# Tuning a minibinder against molybdopterin synthase

The target is the catalytic subunit of molybdopterin synthase from Hyphomonadaceae.

Target sequence: MSVHVNISDQAISTPELLKDFESRLTSSGGVVSFSGVVRPDGKDSRVLGLFLQSYSPMTENGIETAVGQALNRWPLEALAVHHRTGEIRTGETIVFVATASKHRRAAFEAADFLMDYLKTEAVFWKKEITEAGDFWIEPREQDYQDNQRWQQSETN

Starting binder sequence: GKKIYINEELNVMFITIFKGENVYVFYLEKDPKTGEFKAVLALRQHKGEPPEEIPPEEREDLLKALQ

Predicted starting complex, target first:
């Protein structure tokens, strides 16, 4: 079992992270990775970058909690989460997630689960830096509802 | 809305509460002596504004009031 979680203000090299991740595998047939990148299109203005505020150790422990849930739910050989904090320019990678399993569906579902967590529940406060000014983006209740699909139904 | 996450291995709890134009996040750690969870960090974000830390002395009362 290989589990790596990193939150850093350093740039993410997706090719290097994927190479390192795959080098640790011994038996998996399925590898899934996802990279999130800062896009230039904002609602009303061109996005120049993001600023991501995290709070140590709260942010890290939240991600570790989601990782633990993924490891319990899917038969994974390896899991990696690398997430930026601080200033991130348009075109730069925000996040890299990789999962590996003997079963491709488990690898796909686990990666998707982790990304839904990172977009909603992970404690990052986001500020968009745009040509028209800087704007803090708050989590919305609808985004949390989208993430709920991964939780066991409490009303069955 | 309210969401609660518990990590028993780390002895931590997260409570996220949406009320009006605010989002509140409480991060609690289990006191090893009493077994009770205490808020060691709490944040409030009002729509369009930076997040602000909730002072320690306000956390318990505010959490009760929000629930």
């Amino acid at each position: 079992m290989s589990v790596h979680v990193n939150i850093s203000d350093q740039a993410i090299s997706t090719p290097e992270l994927l190479k390192d991740f795959e080098s640790r595998l011994t038996s998996s047939g399925g590898v899934v990775s996802f990279s999130g990148v800062v896009r230039p299109d904002g609602k009303d203005s061109r996005v120049l970058g993001l600023f991501l505020q995290s709070y140590s150790p709260m942010t890290e422990n939240g991600i570790e909690t989601a990782v633990g849930q993924a490891l319990n739910r899917w038969p994974l050989e390896a899991l990696a989460v690398h997430h930026r904090t601080g200033e991130i320019r348009t075109g730069e990678t925000i996040v890299f997630v990789a999962t590996a399993s003997k079963h491709r569906r488990a690898a796909f579902e686990a990666a998707d689960f982790l990304m839904d967590y990172l977009k909603t529940e992970a404690v990052f406060w986001k500020k968009e830096i745009t040509e028209a000014g800087d704007f803090w983006i708050e989590p919305r209740e609808q985004d949390y509802q989208d993430n709920q699909r991964w939780q066991q139904s409490e009303t069955n | 809305g309210k969401k609660i996450y518990i990590n028993e291995e780390l002895n931590v709890m997260f409570i996220t509460i949406f009320k009006g134009e605010n989002v509140y996040v409480f991060y609690l750690e289990k006191d090893p002596k009493t077994g009770e969870f205490k808020a060691v960090l709490a944040l409030r974000q009002h729509k369009g504004e930076p997040p602000e830390e909730i002072p320690p002395e306000e956390r318990e009362d505010l959490l009760k009031a929000l629930q």

All structures and outcomes here come from computed predictions, and real binding may differ.

## 1. L43F and E49V

The binder's L43, on strand 4, rests against the target's Y55, M58 and W125, while its loop residue E49 grazes W136. Assume L43F and E49V are introduced. Is binding predicted to drop?

Yes, it is, so the starting design remains the running best. F43 meets the same target residues, and V49 makes no lasting contact. The larger ring may crowd its site, though either mutation could be responsible.

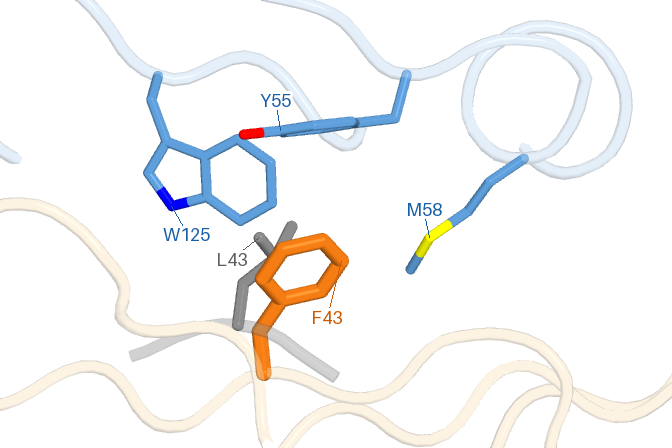
L43F beside the target's Y55, M58 and W125, with the old side chain gray, the new one orange and target residues blue. Dashes in these pictures mark polar contacts in a single prediction; the discussion ignores those that don't recur across predictions.

## 2. Y5V and N7D

On binder strand 1, Y5 lies against the target's E121 and hydrogen-bonds to Q151, while N7 hydrogen-bonds to T65. Do Y5V and N7D together favour or disfavour binding?

The prediction favours them, and both enter the running best. D7 keeps the T65 bond, while V5 only brushes T65, Q69 and E121. Valine suits strands and aspartate accepts hydrogen bonds well, but the contacts do not explain the gain.

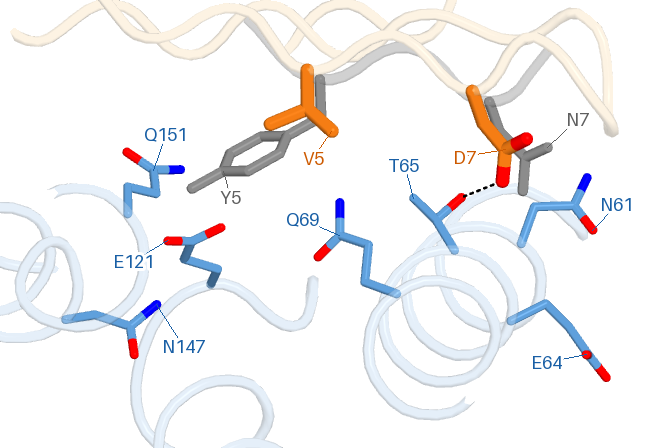
Y5V and N7D, with target residues including T65, Q69, E121 and Q151.

## 3. L10E and L41Y

The binder's loop residue L10 touches the target's helical N61, and L41, on strand 4, touches Y55 and M58. With L10E and L41Y, would binding suffer?

Yes, predicted binding suffers badly. Y41 retains leucine's partners, but E10 leaves N61. The binder's K3 loses its salt bridge to the target's E121, and D7 switches from T65 to Q69, suggesting that strand 1 shifts.

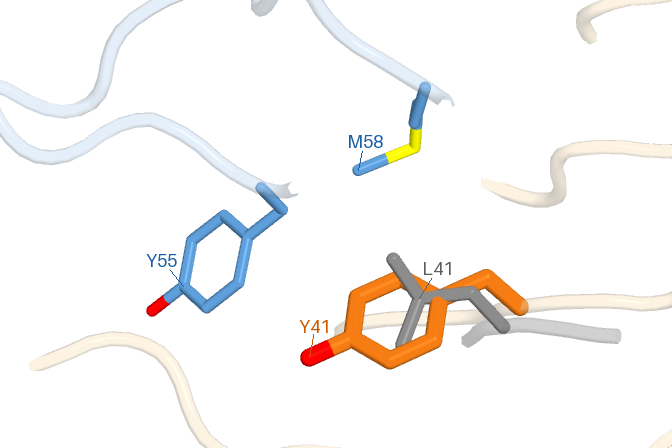
L41Y beside the target's Y55 and M58.

## 4. K3H

K3, on binder strand 1, forms a salt bridge with the target's E121. Assume K3H is introduced. Is binding expected to weaken?

No, it is expected to strengthen, and H3 joins the running best. Histidine settles against the target's Y144, while the binder's V5 closes on E121. Contact between rings may be worth more here than a salt bridge, which competes with water.

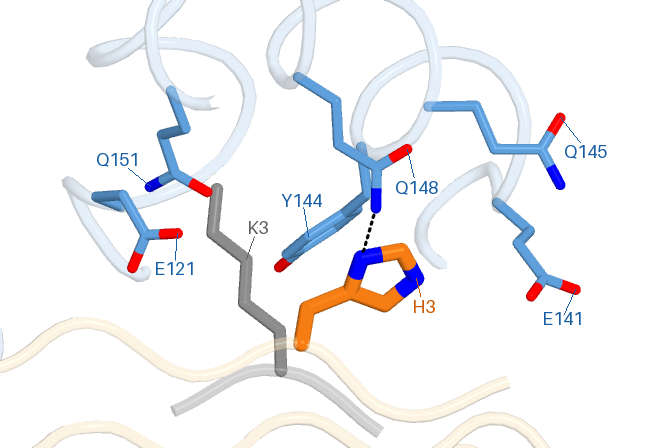
K3H among target residues including E121 and Y144.

## 5. F14M

F14, on binder strand 2, covers the target's helical M58, N61 and G62. Does F14M help or hinder binding?

It greatly hinders modelled binding. M14 keeps M58 and reaches E121 and V123, but leaves N61 and G62. Glycine has no side chain, so the helix offers a flat patch that a broad ring probably covers better than a flexible chain.

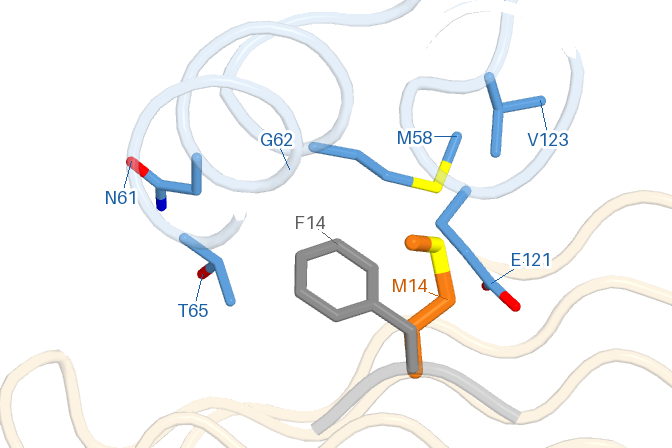
F14M with target residues including M58, N61, G62, E121 and V123.

## 6. H3F and L41A

The binder's H3 leans on the target's Y144, and L41 on Y55 and M58. If H3F and L41A are made, does binding suffer?

Yes, this candidate is predicted to bind less well. F3 spreads across the target's E141, Y144, Q145 and Q148, but A41 loses M58, and the binder's Q45 leaves W125. Alanine may open a hydrophobic gap, although the pairing hides each mutation's own effect.

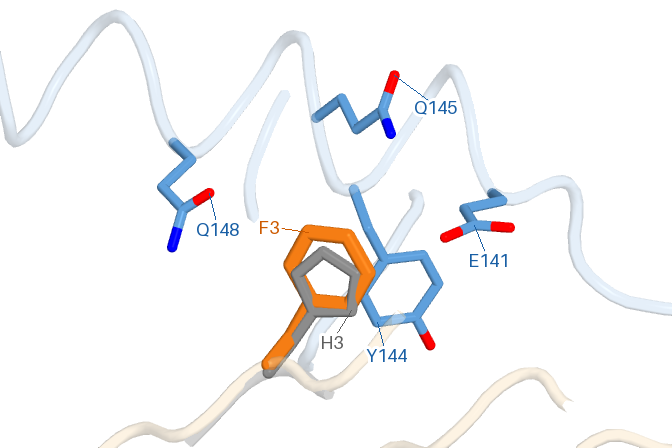
H3F beside the target's E141, Y144, Q145 and Q148.

## 7. E29K and L41P

E29, on binder strand 3, skims the target's P57, while L41 contacts Y55 and M58. Assume E29K and L41P are introduced. Does predicted binding fall?

Yes, steeply. K29 finds no stable partner, and P41 keeps only M58. Proline lacks the backbone hydrogen used in strand pairing, so a distorted strand 4 is a plausible cause, though E29K may contribute.

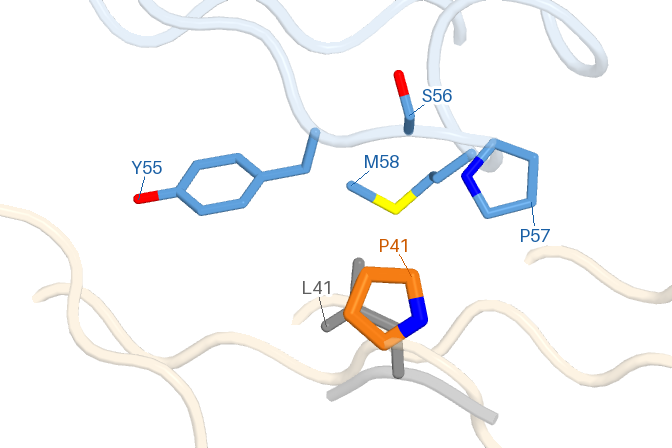
L41P beside the target's Y55, S56, P57 and M58.

## 8. E9D

The binder's loop residue E9 has only glancing contact with the target's N72. Does E9D favour or disfavour binding?

It does neither appreciably in the prediction, and E9 stays. D9 has no persistent target contact. Shortening a peripheral side chain while keeping its charge probably changes little.

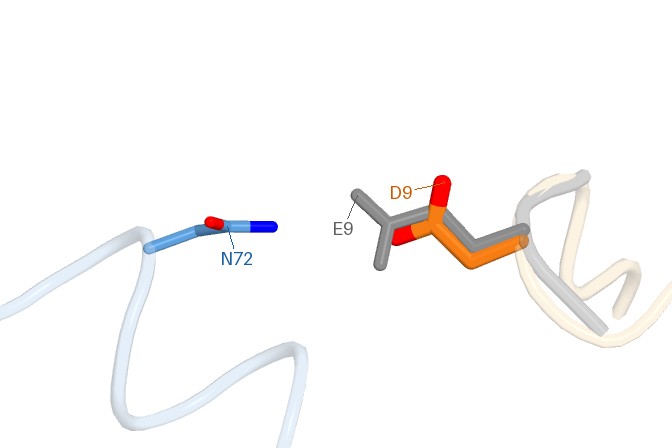
E9D near the target's N72.

## 9. L41Y

The binder's L41 sits against the target's Y55 and M58. If L41Y is made alone, does binding suffer?

Yes, computed binding declines. Y41 keeps both partners and even hydrogen-bonds to the backbone of the target's S56, so the contacts do not explain the loss. Leucine's shape may simply fit better. The larger loss in candidate 3 suggests that L10E also hurts, although that candidate still has K3.

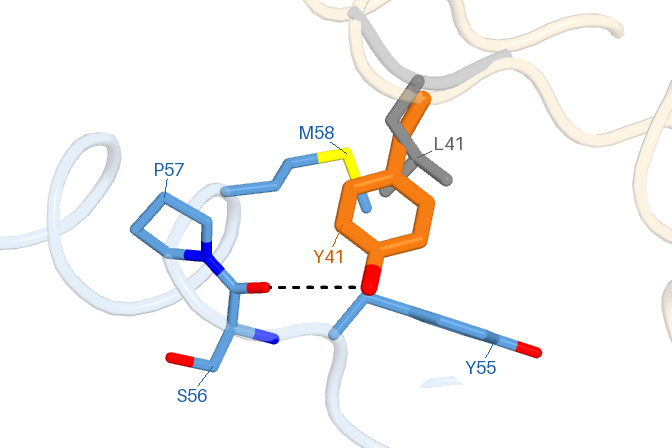
L41Y with the target's Y55, S56, P57 and M58.

## 10. E9R and L43V

The binder's E9 grazes the target's N72, and L43 now rests on Y55 and W125. Assume E9R and L43V are introduced. Is binding predicted to drop?

No, it is predicted to rise, and both enter the running best. R9 hydrogen-bonds to the backbone of the target's E64, and V43 keeps Y55 and W125. The binder's F14 gains V123 and P51 gains Q53, while V5 eases away from E121. Arginine's reach, valine's compactness or both may improve the fit.

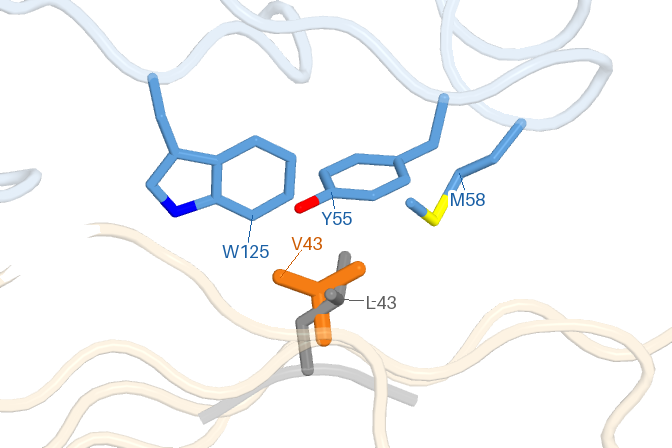
L43V beside the target's Y55, M58 and W125.

## 11. L10K and F14L

The binder's L10 touches the target's N61, and F14 covers M58, N61, G62 and V123. Do L10K and F14L help or hinder binding?

They hinder predicted binding severely. K10 loses N61, and L14 holds only M58. The binder's R9 gains a salt bridge to the target's E64, but D7 loses its T65 bond and approaches the similarly charged E121. Leucine probably cannot replace the flat ring, and a charge at position 10 may add to the damage.

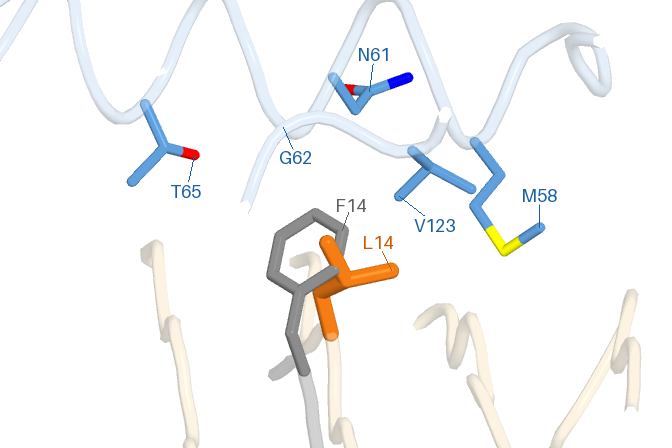
F14L with the target's M58, N61, G62, T65 and V123.

## 12. F14V and F18Y

On binder strand 2, F14 covers the patch around the target's G62, and F18 lies along P139, R140, E141 and Y144. With F14V and F18Y, would binding suffer?

Yes, the modelled loss is large. V14 has no lasting target contact, and Y18 retains only Y144. Valine is probably too short to reach the helix, consistent with the other replacements of F14, so the effect of tyrosine's hydroxyl remains uncertain.

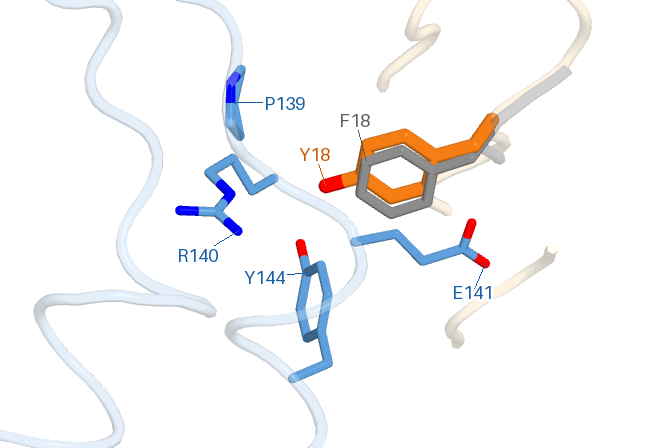
F18Y beside the target's P139, R140, E141 and Y144.

## 13. V5A and Q45E

The binder's V5 brushes the target's T65, Q69 and E121. Q45, on strand 4, touches W125 and E138 and hydrogen-bonds to the I137 backbone. Assume V5A and Q45E are introduced. Is binding expected to weaken?

Yes, sharply. A5 loses touch with the target, and E45 hydrogen-bonds to W125 but gives up I137 and E138. Unlike glutamine, a charged glutamate cannot donate a hydrogen bond to a backbone carbonyl, which may explain part of the loss.

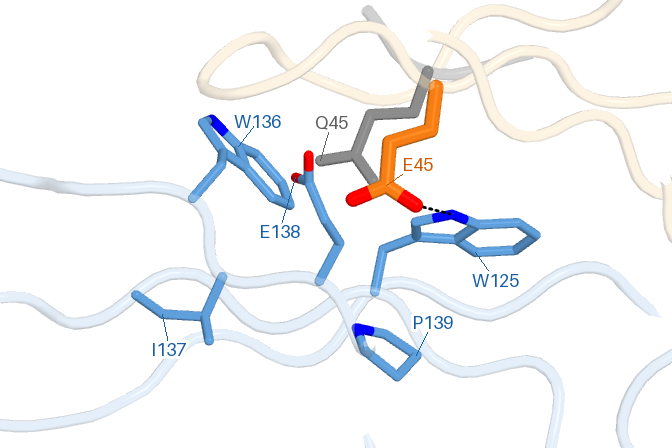
Q45E among the target's W125, W136, I137, E138 and P139.

## 14. Q45E and E49R

The binder's Q45 contacts the target's W125, I137 and E138, while E49 skims W136. Do Q45E and E49R favour or disfavour binding?

The prediction strongly disfavours them. R49 still only skims W136. E45 again trades the I137 bond for one to W125, and sits close to the negatively charged E138. Two large losses sharing Q45E point toward that mutation, although neither isolates it.

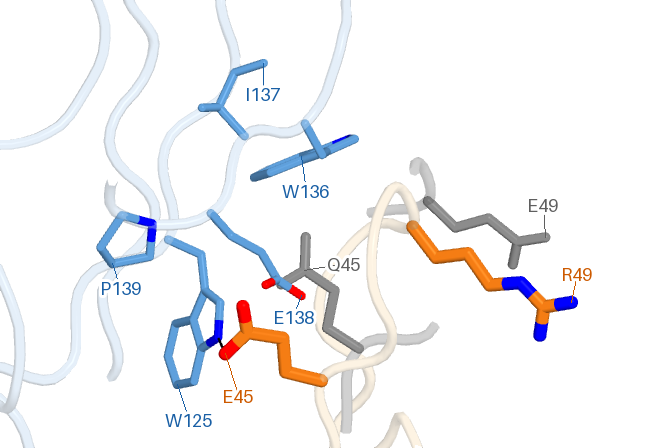
Q45E and E49R, with target residues including W125, W136, I137 and E138.

## 15. L41I and P51Y

The binder's L41 meets the target's Y55 and M58, and its loop residue P51 nestles against Q53, W125 and W136. If L41I and P51Y are made, does binding suffer?

Yes, predicted binding is far poorer, and the binder cannot be placed reliably, so its new contacts are unknown. Proline stiffens loops and fits well against tryptophan rings. Tyrosine may disrupt that arrangement, but isoleucine's different branching could also matter.

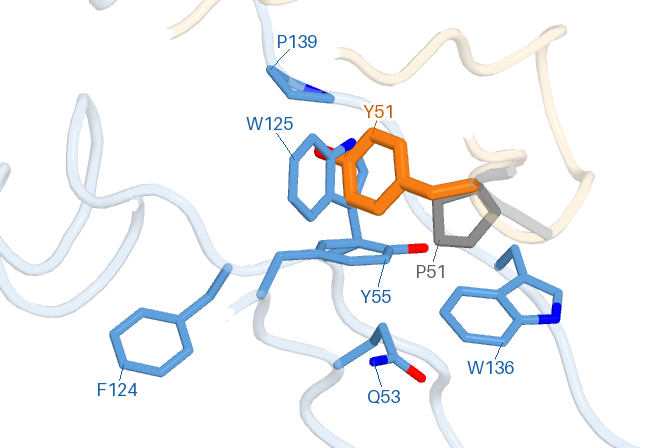
P51Y, laid onto the earlier design's pose, with target residues including Q53, W125 and W136.

## 16. E49D

The binder's E49 makes only slight contact with the target's W136. Assume E49D is introduced. Is binding predicted to drop?

No, it is predicted to stay about level, and E49 is retained. D49 touches W136 just as lightly, suggesting that the length of this acidic side chain matters little.

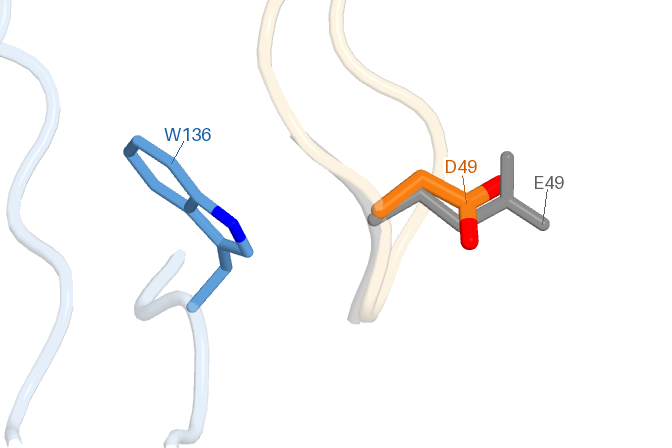
E49D near the target's W136.

## 17. G48S and E53V

The backbone of the binder's loop residue G48 hydrogen-bonds to the target's E138, while E53, also in a loop, grazes Y55. Do G48S and E53V help or hinder binding?

They leave computed binding about the same, and neither is kept. V53 sits more firmly against Y55, but S48 loses the backbone bond, and the binder's Q45 and K47 draw away from E138. A hydrophobic gain may offset these losses.

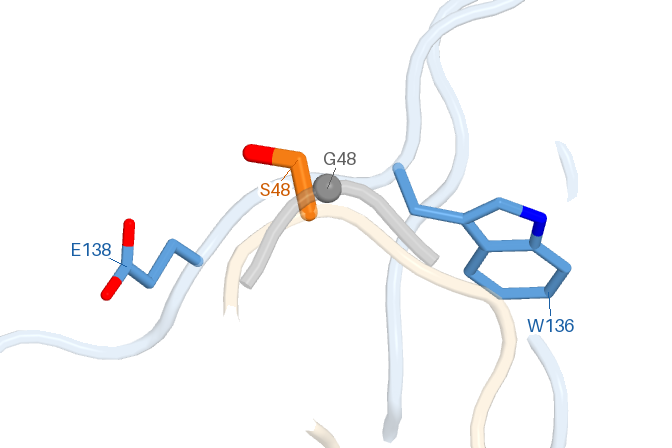
G48S near the target's W136 and E138.

## What this target wants from a binder

The best design overall is candidate 10. It carries K3H, Y5V, N7D, E9R and L43V, and is predicted to bind far better than the start, with a confidently modelled interface.

Final binder sequence: GKHIVIDERLNVMFITIFKGENVYVFYLEKDPKTGEFKAVLAVRQHKGEPPEEIPPEEREDLLKALQ

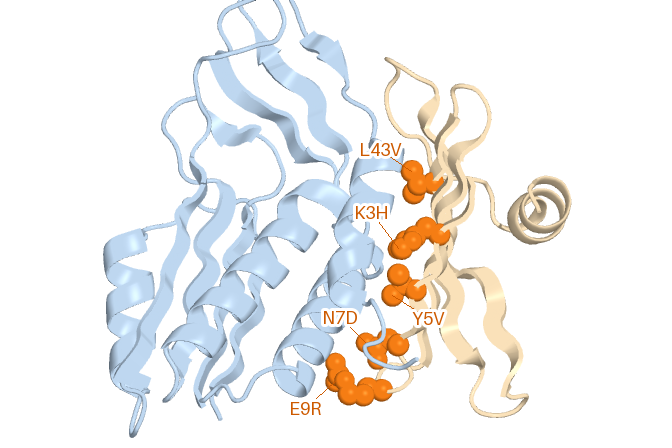
The final complex, with the target pale blue, the binder pale orange and side chains that differ from the start as orange spheres.

The predictions favour a hydrophobic core with well-matched shapes. The binder's F14 supplies a flat ring over the target's M58, N61 and G62, with L10 and Y27 nearby. Leucine at 41 suits the target's Y55 and M58, and compact valine at 43 fits Y55 and W125. The binder's P50 and P51 lie against the target's W136, and F18 spans P139 to Y144.

Around this core, the predictions favour histidine at binder position 3 against the target's Y144, and neutral glutamine at 45 bonding to the I137 backbone. D7 bonds to the target's T65 and R9 to the E64 backbone, though these, like V5 and V43, arrive in pairs and cannot be credited individually.

The clearest things to avoid are losing the ring at binder position 14 and putting tyrosine at 41. Paired mutations also caution against other replacements of L41, a charge at 10, an acid at 45 and bulky rings at 43 or 51. Swapping one acid for another at 9 or 49 makes little predicted difference.